Nanobody variants against an archaeal acylphosphatase-like protein

The surface covered by this nanobody consisted of two helices, an adjoining loop and the edge of a strand on an archaeal acylphosphatase-like domain-containing protein. Hydrophobic side chains lay along the helices, with charged ones around them.

Target sequence: MRKAVKIQITGPIQPLFFKRFIKDKADKLNIRGFIREIPTATTDKKIEIFIEGDEPDVNAMAEICKIGPSQSNMRKIEEKTETFQNFRDFKILNN

Starting nanobody: QVQLVESGGGLVQAGGSLRLSCAASGFTSSTYIAGWYRQAPGKQRELVAAILSSGYALYGDSVKGRFTISRGNAKNTVYLQMNSLSVEDTAVYYCARRDASGSSPTIVSWFDYWGQGTQVTVSS

Co-folded model of the target and the binder:
């Protein structure tokens, strides 16, 4: 079964290190989608992650996104099921 | 009252092996994710390995192929087998756990519970 999920994480995150970690794991799991930083009015960073693929792989990838590469302070995590977009790869998007 | 206790740390020569254990007590859920983190002096606490609720194992790049995370069948024990150790593996190792229905504040990591840590020292 195919699945698509959007995850938004807000907190004092190191965006470059976090994005690199997610890109690497998405590629290893053949997950499609994107990761990008969303501008905020505060000093916290907001990261948006869209992942799609086979449901077991997306479920694992969603947990990986929440685990992260280091102990980090996450103030808010939002996860929502989304419509499949049929991305061809996983990309780090620049604003 | 819930508790995570690490054991198995110590001094080992480079090239050697250690097996860390994380014993969980007071937890009622059999469905959880668990992980091992490490922190060397002056560095951030970094992911070493995690085992997801599905049983999928995740490793940090610096330890992949040398370390193995696993779950014991009884007593909510999680292991980290560390092979081919080098001086760069010297750190305090922490186990961490999140139950399926975790309610931890969002101002810390995804994991709800942490052990006190066990020192691993690799001599050359």
């Amino acid at each position: 079964m195919r699945k698509a999920v959007k995850i938004q994480i807000t907190g004092p995150i190191q965006p470059l290190f976090f994005k690199r970690f997610i890109k690497d794991k998405a590629d290893k799991l053949n997950i499609r989608g994107f990761i990008r930083e969303i501008p905020t009015a505060t000093t916290d960073k907001k990261i948006e992650i869209f992942i799609e693929g086979d449901e077991p792989d997306v479920n694992a990838m969603a947990e990986i996104c929440k685990i992260g590469p280091s102990q980090s302070n996450m103030r808010k995590i939002e996860e929502k099921t989304e419509t499949f977009q049929n991305f061809r790869d996983f990309k780090i998007l620049n604003n | 009252q819930v508790q995570l206790v690490e054991s198995g740390g110590g001094l080992v020569q480079a090239g050697g092996s250690l097996r860390l254990s994380c014993a969980a007590s007071g937890f009622t859920s059999s469905t959880y994710i668990a992980g091992w983190y490490r922190q060397a002096p002056g560095k951030q606490r970094e992911l070493v390995a995690a085992i997801l609720s599905s049983g999928y194992a995740l490793y940090g790049d610096s330890v992949k192929g040398r370390f193995t995370i696993s779950r014991g069948n009884a007593k909510n024990t999680v292991y980290l087998q560390m092979n081919s150790l080098s001086v760069e593996d010297t750190a305090v190792y922490y186990c961490a756990r999140r139950d399926a229905s975790g309610s931890s504040p969002t101002i810390v990591s995804w994991f709800d519970y942490w052990g006190q840590g066990t020192q691993v020292t690799v001599s050359s």

Numbering is sequential along each chain and follows no antibody scheme. All structures were predicted and all effects computed by comparing their interfaces, so nothing was measured.

At the start, binder residues I33, L47, L58, W110 and F111 surrounded target I67. CDR2 lay across the helices, framework residues met the loop around target Q71, and CDR3 reached target M74 and R75. Each design made one swap in the incumbent, the best nanobody up to that point.

V108G, in CDR3, was predicted to boost binding and became the incumbent. Valine and glycine both made a backbone-to-backbone hydrogen bond with target M74, so the contacts did not explain the gain. Glycine may have let the loop settle more easily against the target.

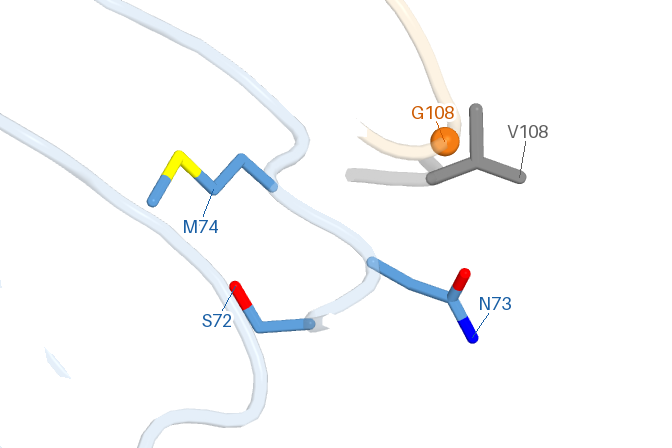
V108G beside target S72, N73 and M74, with the old side chain in gray, the new residue in orange and the target in blue. The close-ups each come from a single predicted structure, whose polar contacts are dashed; some don't hold up in repeat predictions, and the text doesn't count them.

Next door, S109V ranked far lower. The serine had only grazed target Q71 and S72, yet with valine the nanobody could not be placed reliably. A branched, nonpolar side chain perhaps disturbed the shape of CDR3.

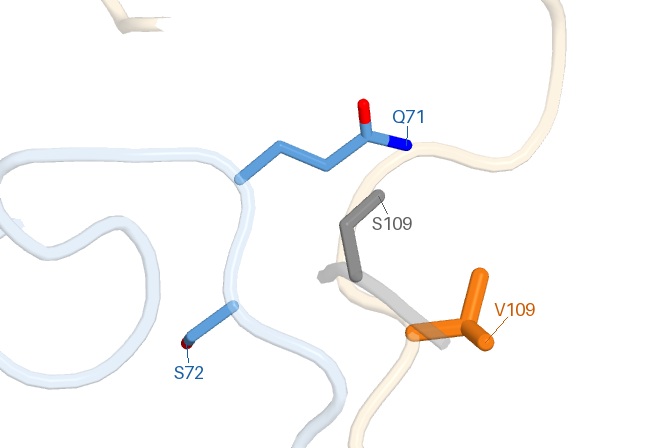
S109V laid onto the incumbent's pose, near target Q71 and S72.

F111L, also in CDR3, was expected to reduce affinity sharply. Phenylalanine had rested against target I67, whereas the leucine design had no dependable binding geometry. Leucine is hydrophobic too, which suggested that the ring's size or flatness mattered.

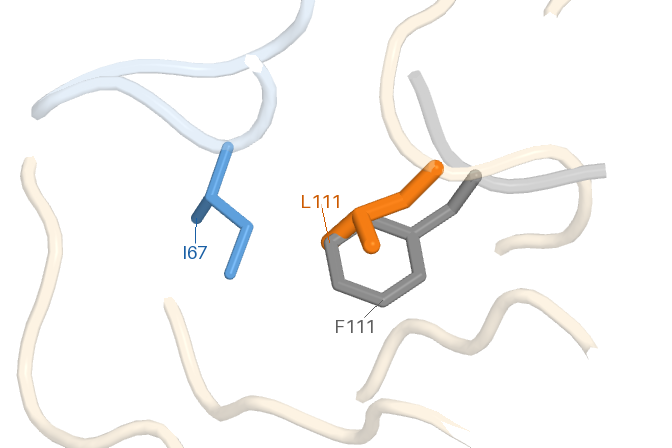
F111L with target I67.

The CDR1 swap I33T left the ranking about level and was not kept. Threonine preserved the contact isoleucine now made with target E63 and added a hydrogen bond to it, as did binder W110. Binder R45 lost a hydrogen bond to target Q71, however, and binder W114 lost its packing there, possibly cancelling the gains.

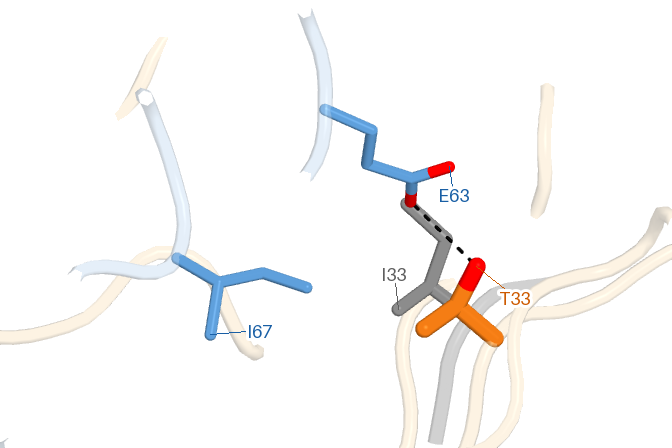
I33T with target E63 and I67.

With F111M, the design ranked far below the incumbent. The ring that had touched target I67 was gone, and no trustworthy pose emerged. A flexible thioether apparently replaced phenylalanine no better than leucine had.

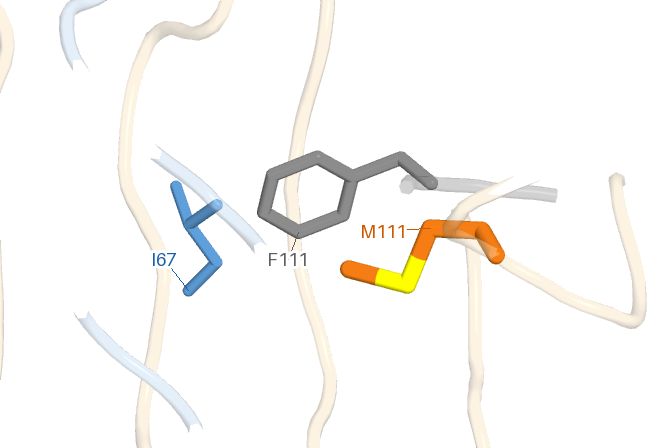
F111M beside target I67.

I33K was predicted to diminish binding greatly. Isoleucine had lain against target E63, and although lysine can pair with glutamate, the modelled complex became uncertain. There may have been too little room for a long, charged side chain.

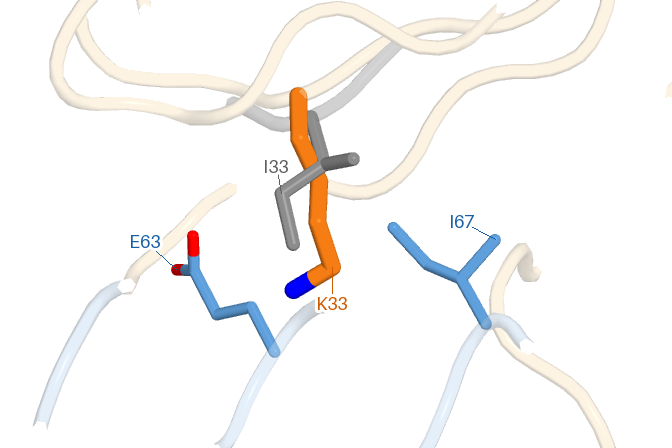
I33K overlaid on the incumbent's pose, with target E63 and I67.

The CDR3 swap W110Y was expected to enhance affinity and was carried forward. Tryptophan had covered target K66, I67 and I77. Tyrosine kept the first two contacts and hydrogen-bonded to target E63, while binder L52 lost touch with target I64. A ring tipped with a hydroxyl plausibly suited this boundary between hydrophobic and acidic surface.

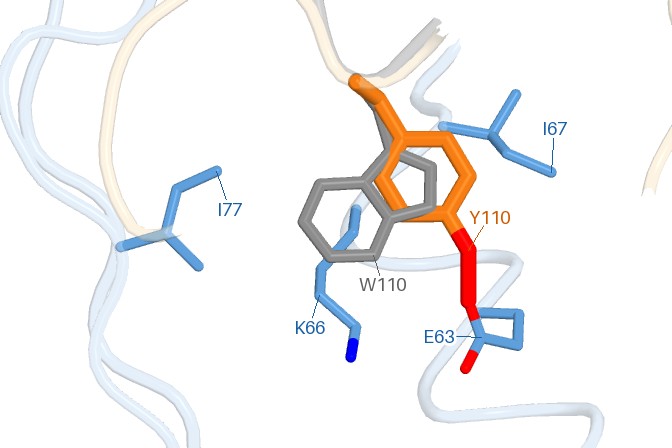
W110Y among target E63, K66, I67 and I77.

S104Y, earlier in the same loop, ranked lower. Serine's hydrogen bond to target K66 gave way to tyrosine packing against that lysine. Target E63 also exchanged its hydrogen bond with binder Y110 for one with binder S53. The original polar contacts seemed to be worth more than the added bulk.

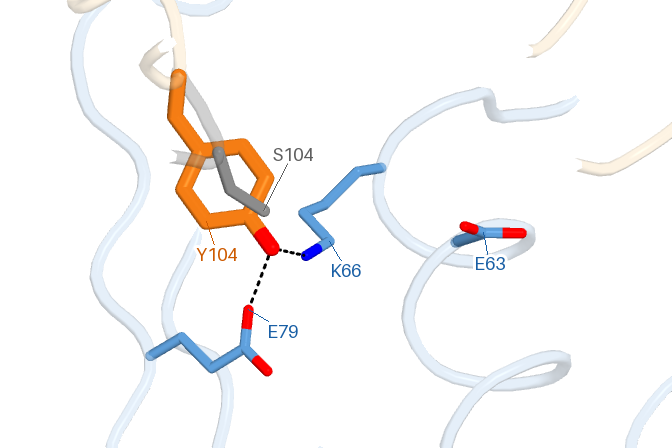
S104Y near target E63, K66 and E79.

Predicted binding was essentially unchanged by F111Y, and the incumbent stayed. Tyrosine only brushed target I67, where phenylalanine had packed. The backbone bond from binder G108 moved from target M74 to R75, and binder R45 lost a hydrogen bond to target Q71. Set beside leucine and methionine, this suggested that an aromatic ring mattered more than close contact with I67, perhaps as a support for CDR3.

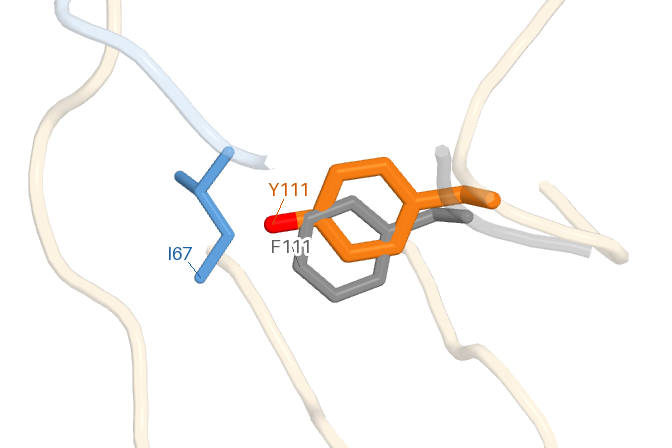
F111Y next to target I67.

In CDR2, L52H was expected to reduce affinity severely. Leucine had sat against target A60 and E63, but the histidine design found no convincing placement. A polar ring was probably a poor match for alanine's methyl group and the hydrocarbon stem of glutamate.

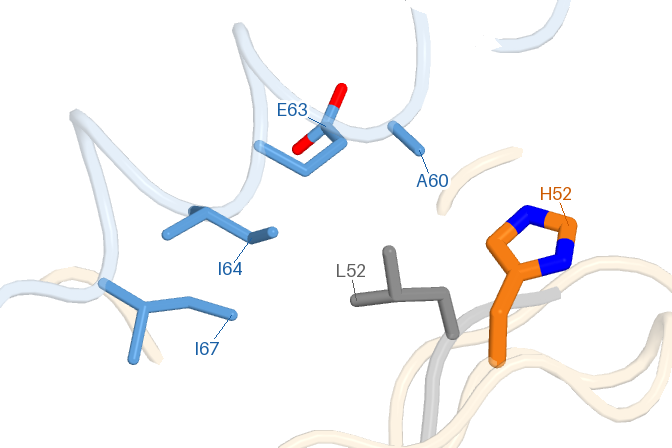
L52H laid onto the incumbent's pose, facing target A60, E63, I64 and I67.

L52Q ranked far lower as well. Leucine's packing on target A60 and E63 again gave way to an unreliable pose. Glutamine is close to leucine in size, so its polarity was the likelier problem.

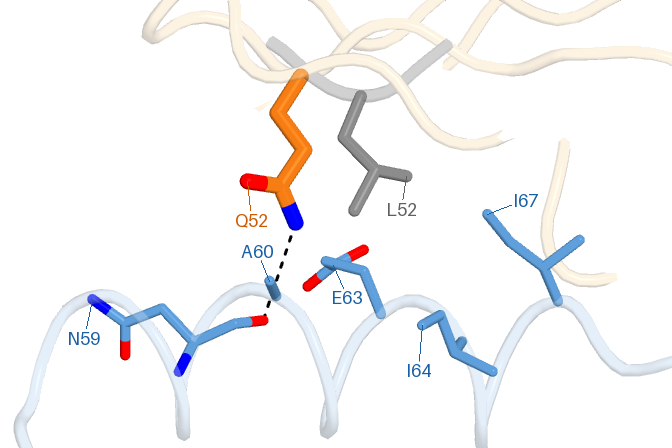
L52Q with target N59, A60, E63, I64 and I67.

Back in CDR3, I107T ranked higher and gave the next incumbent. Both residues leaned on target R75, leaving no clear explanation in the contacts. Threonine retains isoleucine's branch at the beta carbon, and may have offered a similar shape better suited to polar surroundings.

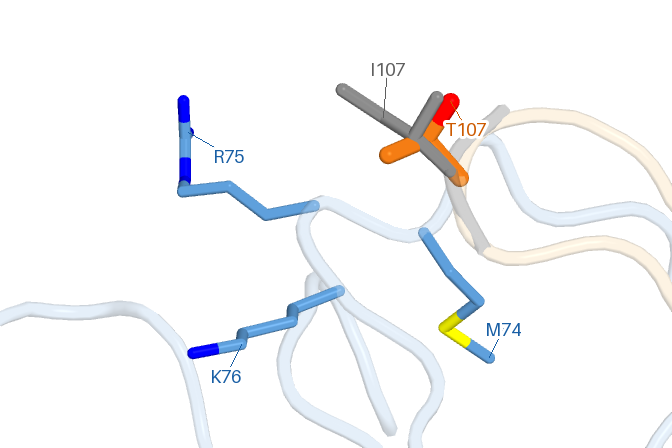
I107T alongside target M74, R75 and K76.

T107D was predicted to diminish binding substantially. Threonine's packing against target R75 dwindled to glancing contact along target M74 through I77. Aspartate formed no salt bridge despite the nearby arginine and lysine, so fit appeared to count for more than opposite charge.

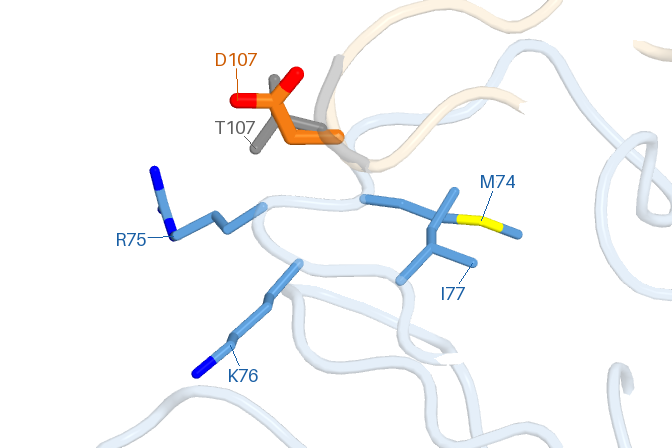
T107D with target M74, R75, K76 and I77.

Removing that side chain with T107G also ranked far lower. Glycine gave up the packing on target R75 and merely skimmed the same stretch, although binder P105 gained contact with target I77. The four residues compared at this position pointed to a preference for a beta-branched side chain.

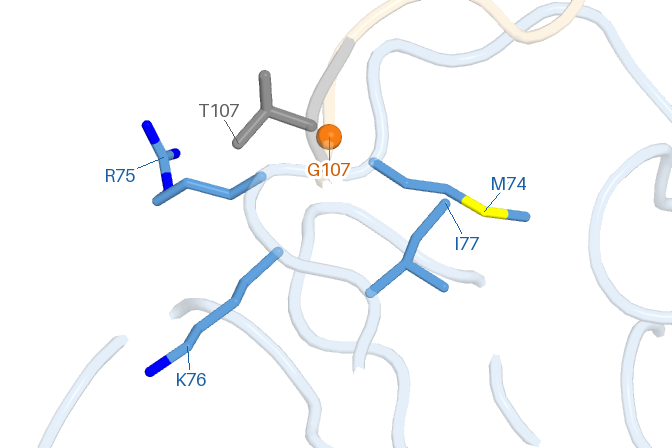
T107G beside target M74 through I77.

G108V, which restored the starting residue, was expected to reduce affinity markedly. Glycine's backbone bond to target M74 disappeared, and valine scarcely reached target S72 through M74. Hydrogen bonds from binder Q44 to target Q14 and from binder S104 to target K66 went too, though binder I33 regained contact with target E63. Valine had made the M74 bond in the starting design, so its cost seemed to depend on the surrounding loop.

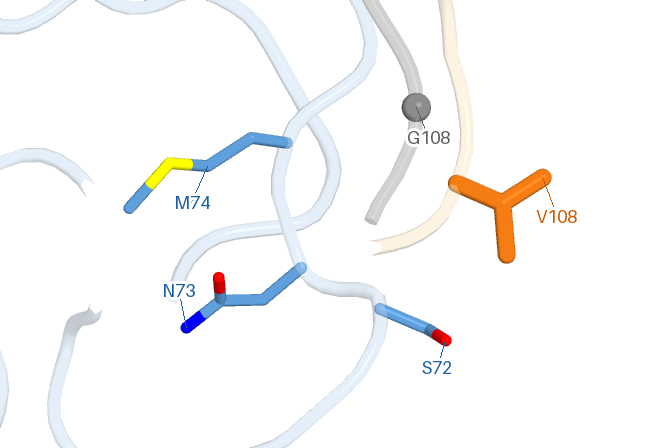
G108V near target S72, N73 and M74.

The I33L design ranked far beneath the incumbent. Isoleucine by now only grazed target I67, whereas leucine pressed on target E63. Binder L52 gained packing on target I64 and binder S53 bonded to target E63, but binder Q44, S104 and T106 lost their hydrogen bonds to target Q14, K66 and I77, respectively. Since threonine had been tolerated and lysine had not, beta branching may have helped seat the nanobody.

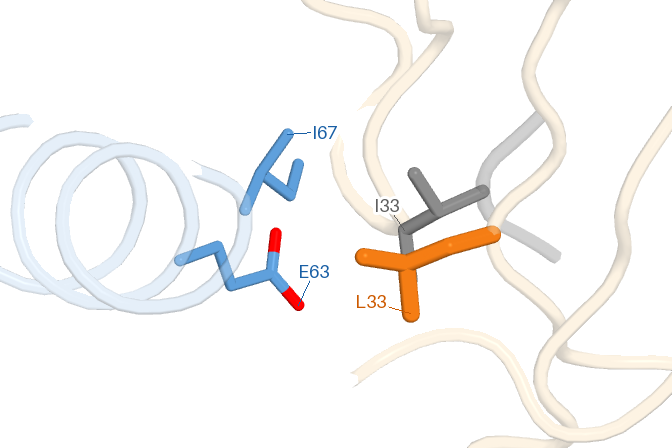
I33L beside target E63 and I67.

L52W was predicted to diminish binding steeply. Tryptophan lay against target I67 instead of A60 and E63, and binder Y56 lost its contact with target I64. Together with histidine and glutamine, it implied that this site needed modest size as well as nonpolar character.

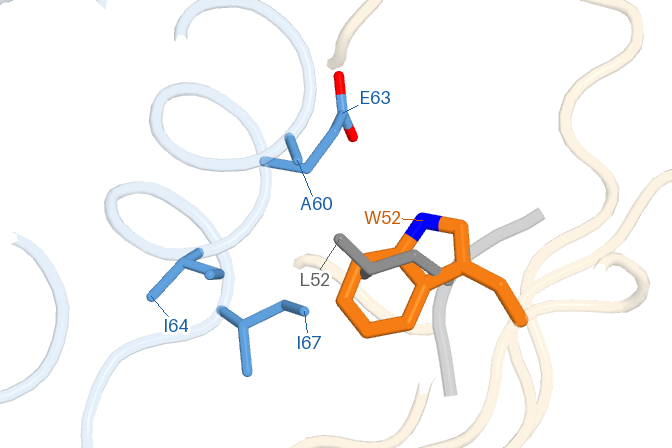
L52W among target A60, E63, I64 and I67.

Further along CDR2, L58F was predicted to boost binding and was kept. Leucine had touched target F21 and I64, and phenylalanine held both while extending to target K25 and I67. Binder T107 also gained hydrogen bonds to the backbone of target M74 and R75. The broader ring probably filled the space across the two helices more completely.

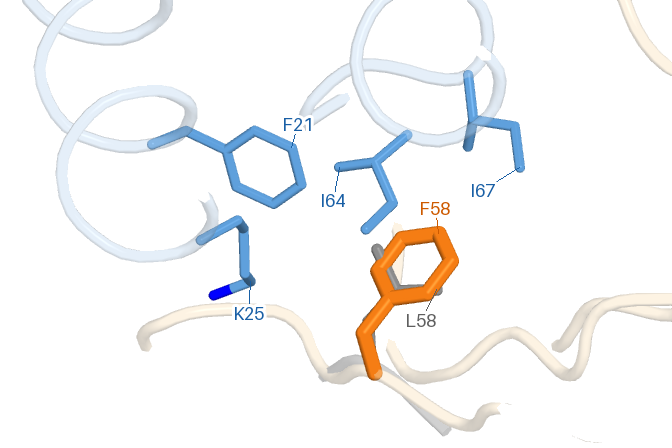
L58F with target F21, K25, I64 and I67.

The best design overall combined L58F, I107T, V108G and W110Y. It ranked far higher than the start, and its interface was predicted with confidence.

Final nanobody: QVQLVESGGGLVQAGGSLRLSCAASGFTSSTYIAGWYRQAPGKQRELVAAILSSGYAFYGDSVKGRFTISRGNAKNTVYLQMNSLSVEDTAVYYCARRDASGSSPTTGSYFDYWGQGTQVTVSS

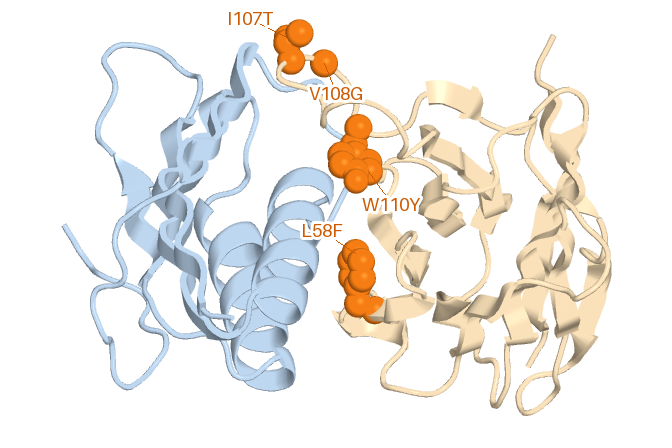
The whole final complex, with the target in pale blue, the binder in pale orange and side chains that differ from the start as orange spheres.

Over this target's helices, the predictions favored fitted hydrophobic cover centred on target I67. That meant phenylalanine at binder position 58, leucine at 52, phenylalanine or tyrosine at 111, and at 110 a tyrosine able to bond with target E63. Binder Y37, R45, L47 and W114 held the loop around target P69 and Q71, though they were never varied.

Toward the target's strand, the predictions favored a CDR3 of small residues lying close enough for backbone hydrogen bonds to target M74 and I77, with serine at binder positions 104 and 109, threonine at 107 and glycine at 108. They disfavored added bulk at 104, 108 and 109, and aspartate or glycine at 107. Elsewhere on the binder, they argued against polar or oversized residues at 52, losing the ring at 111, and giving up the beta branch at 33.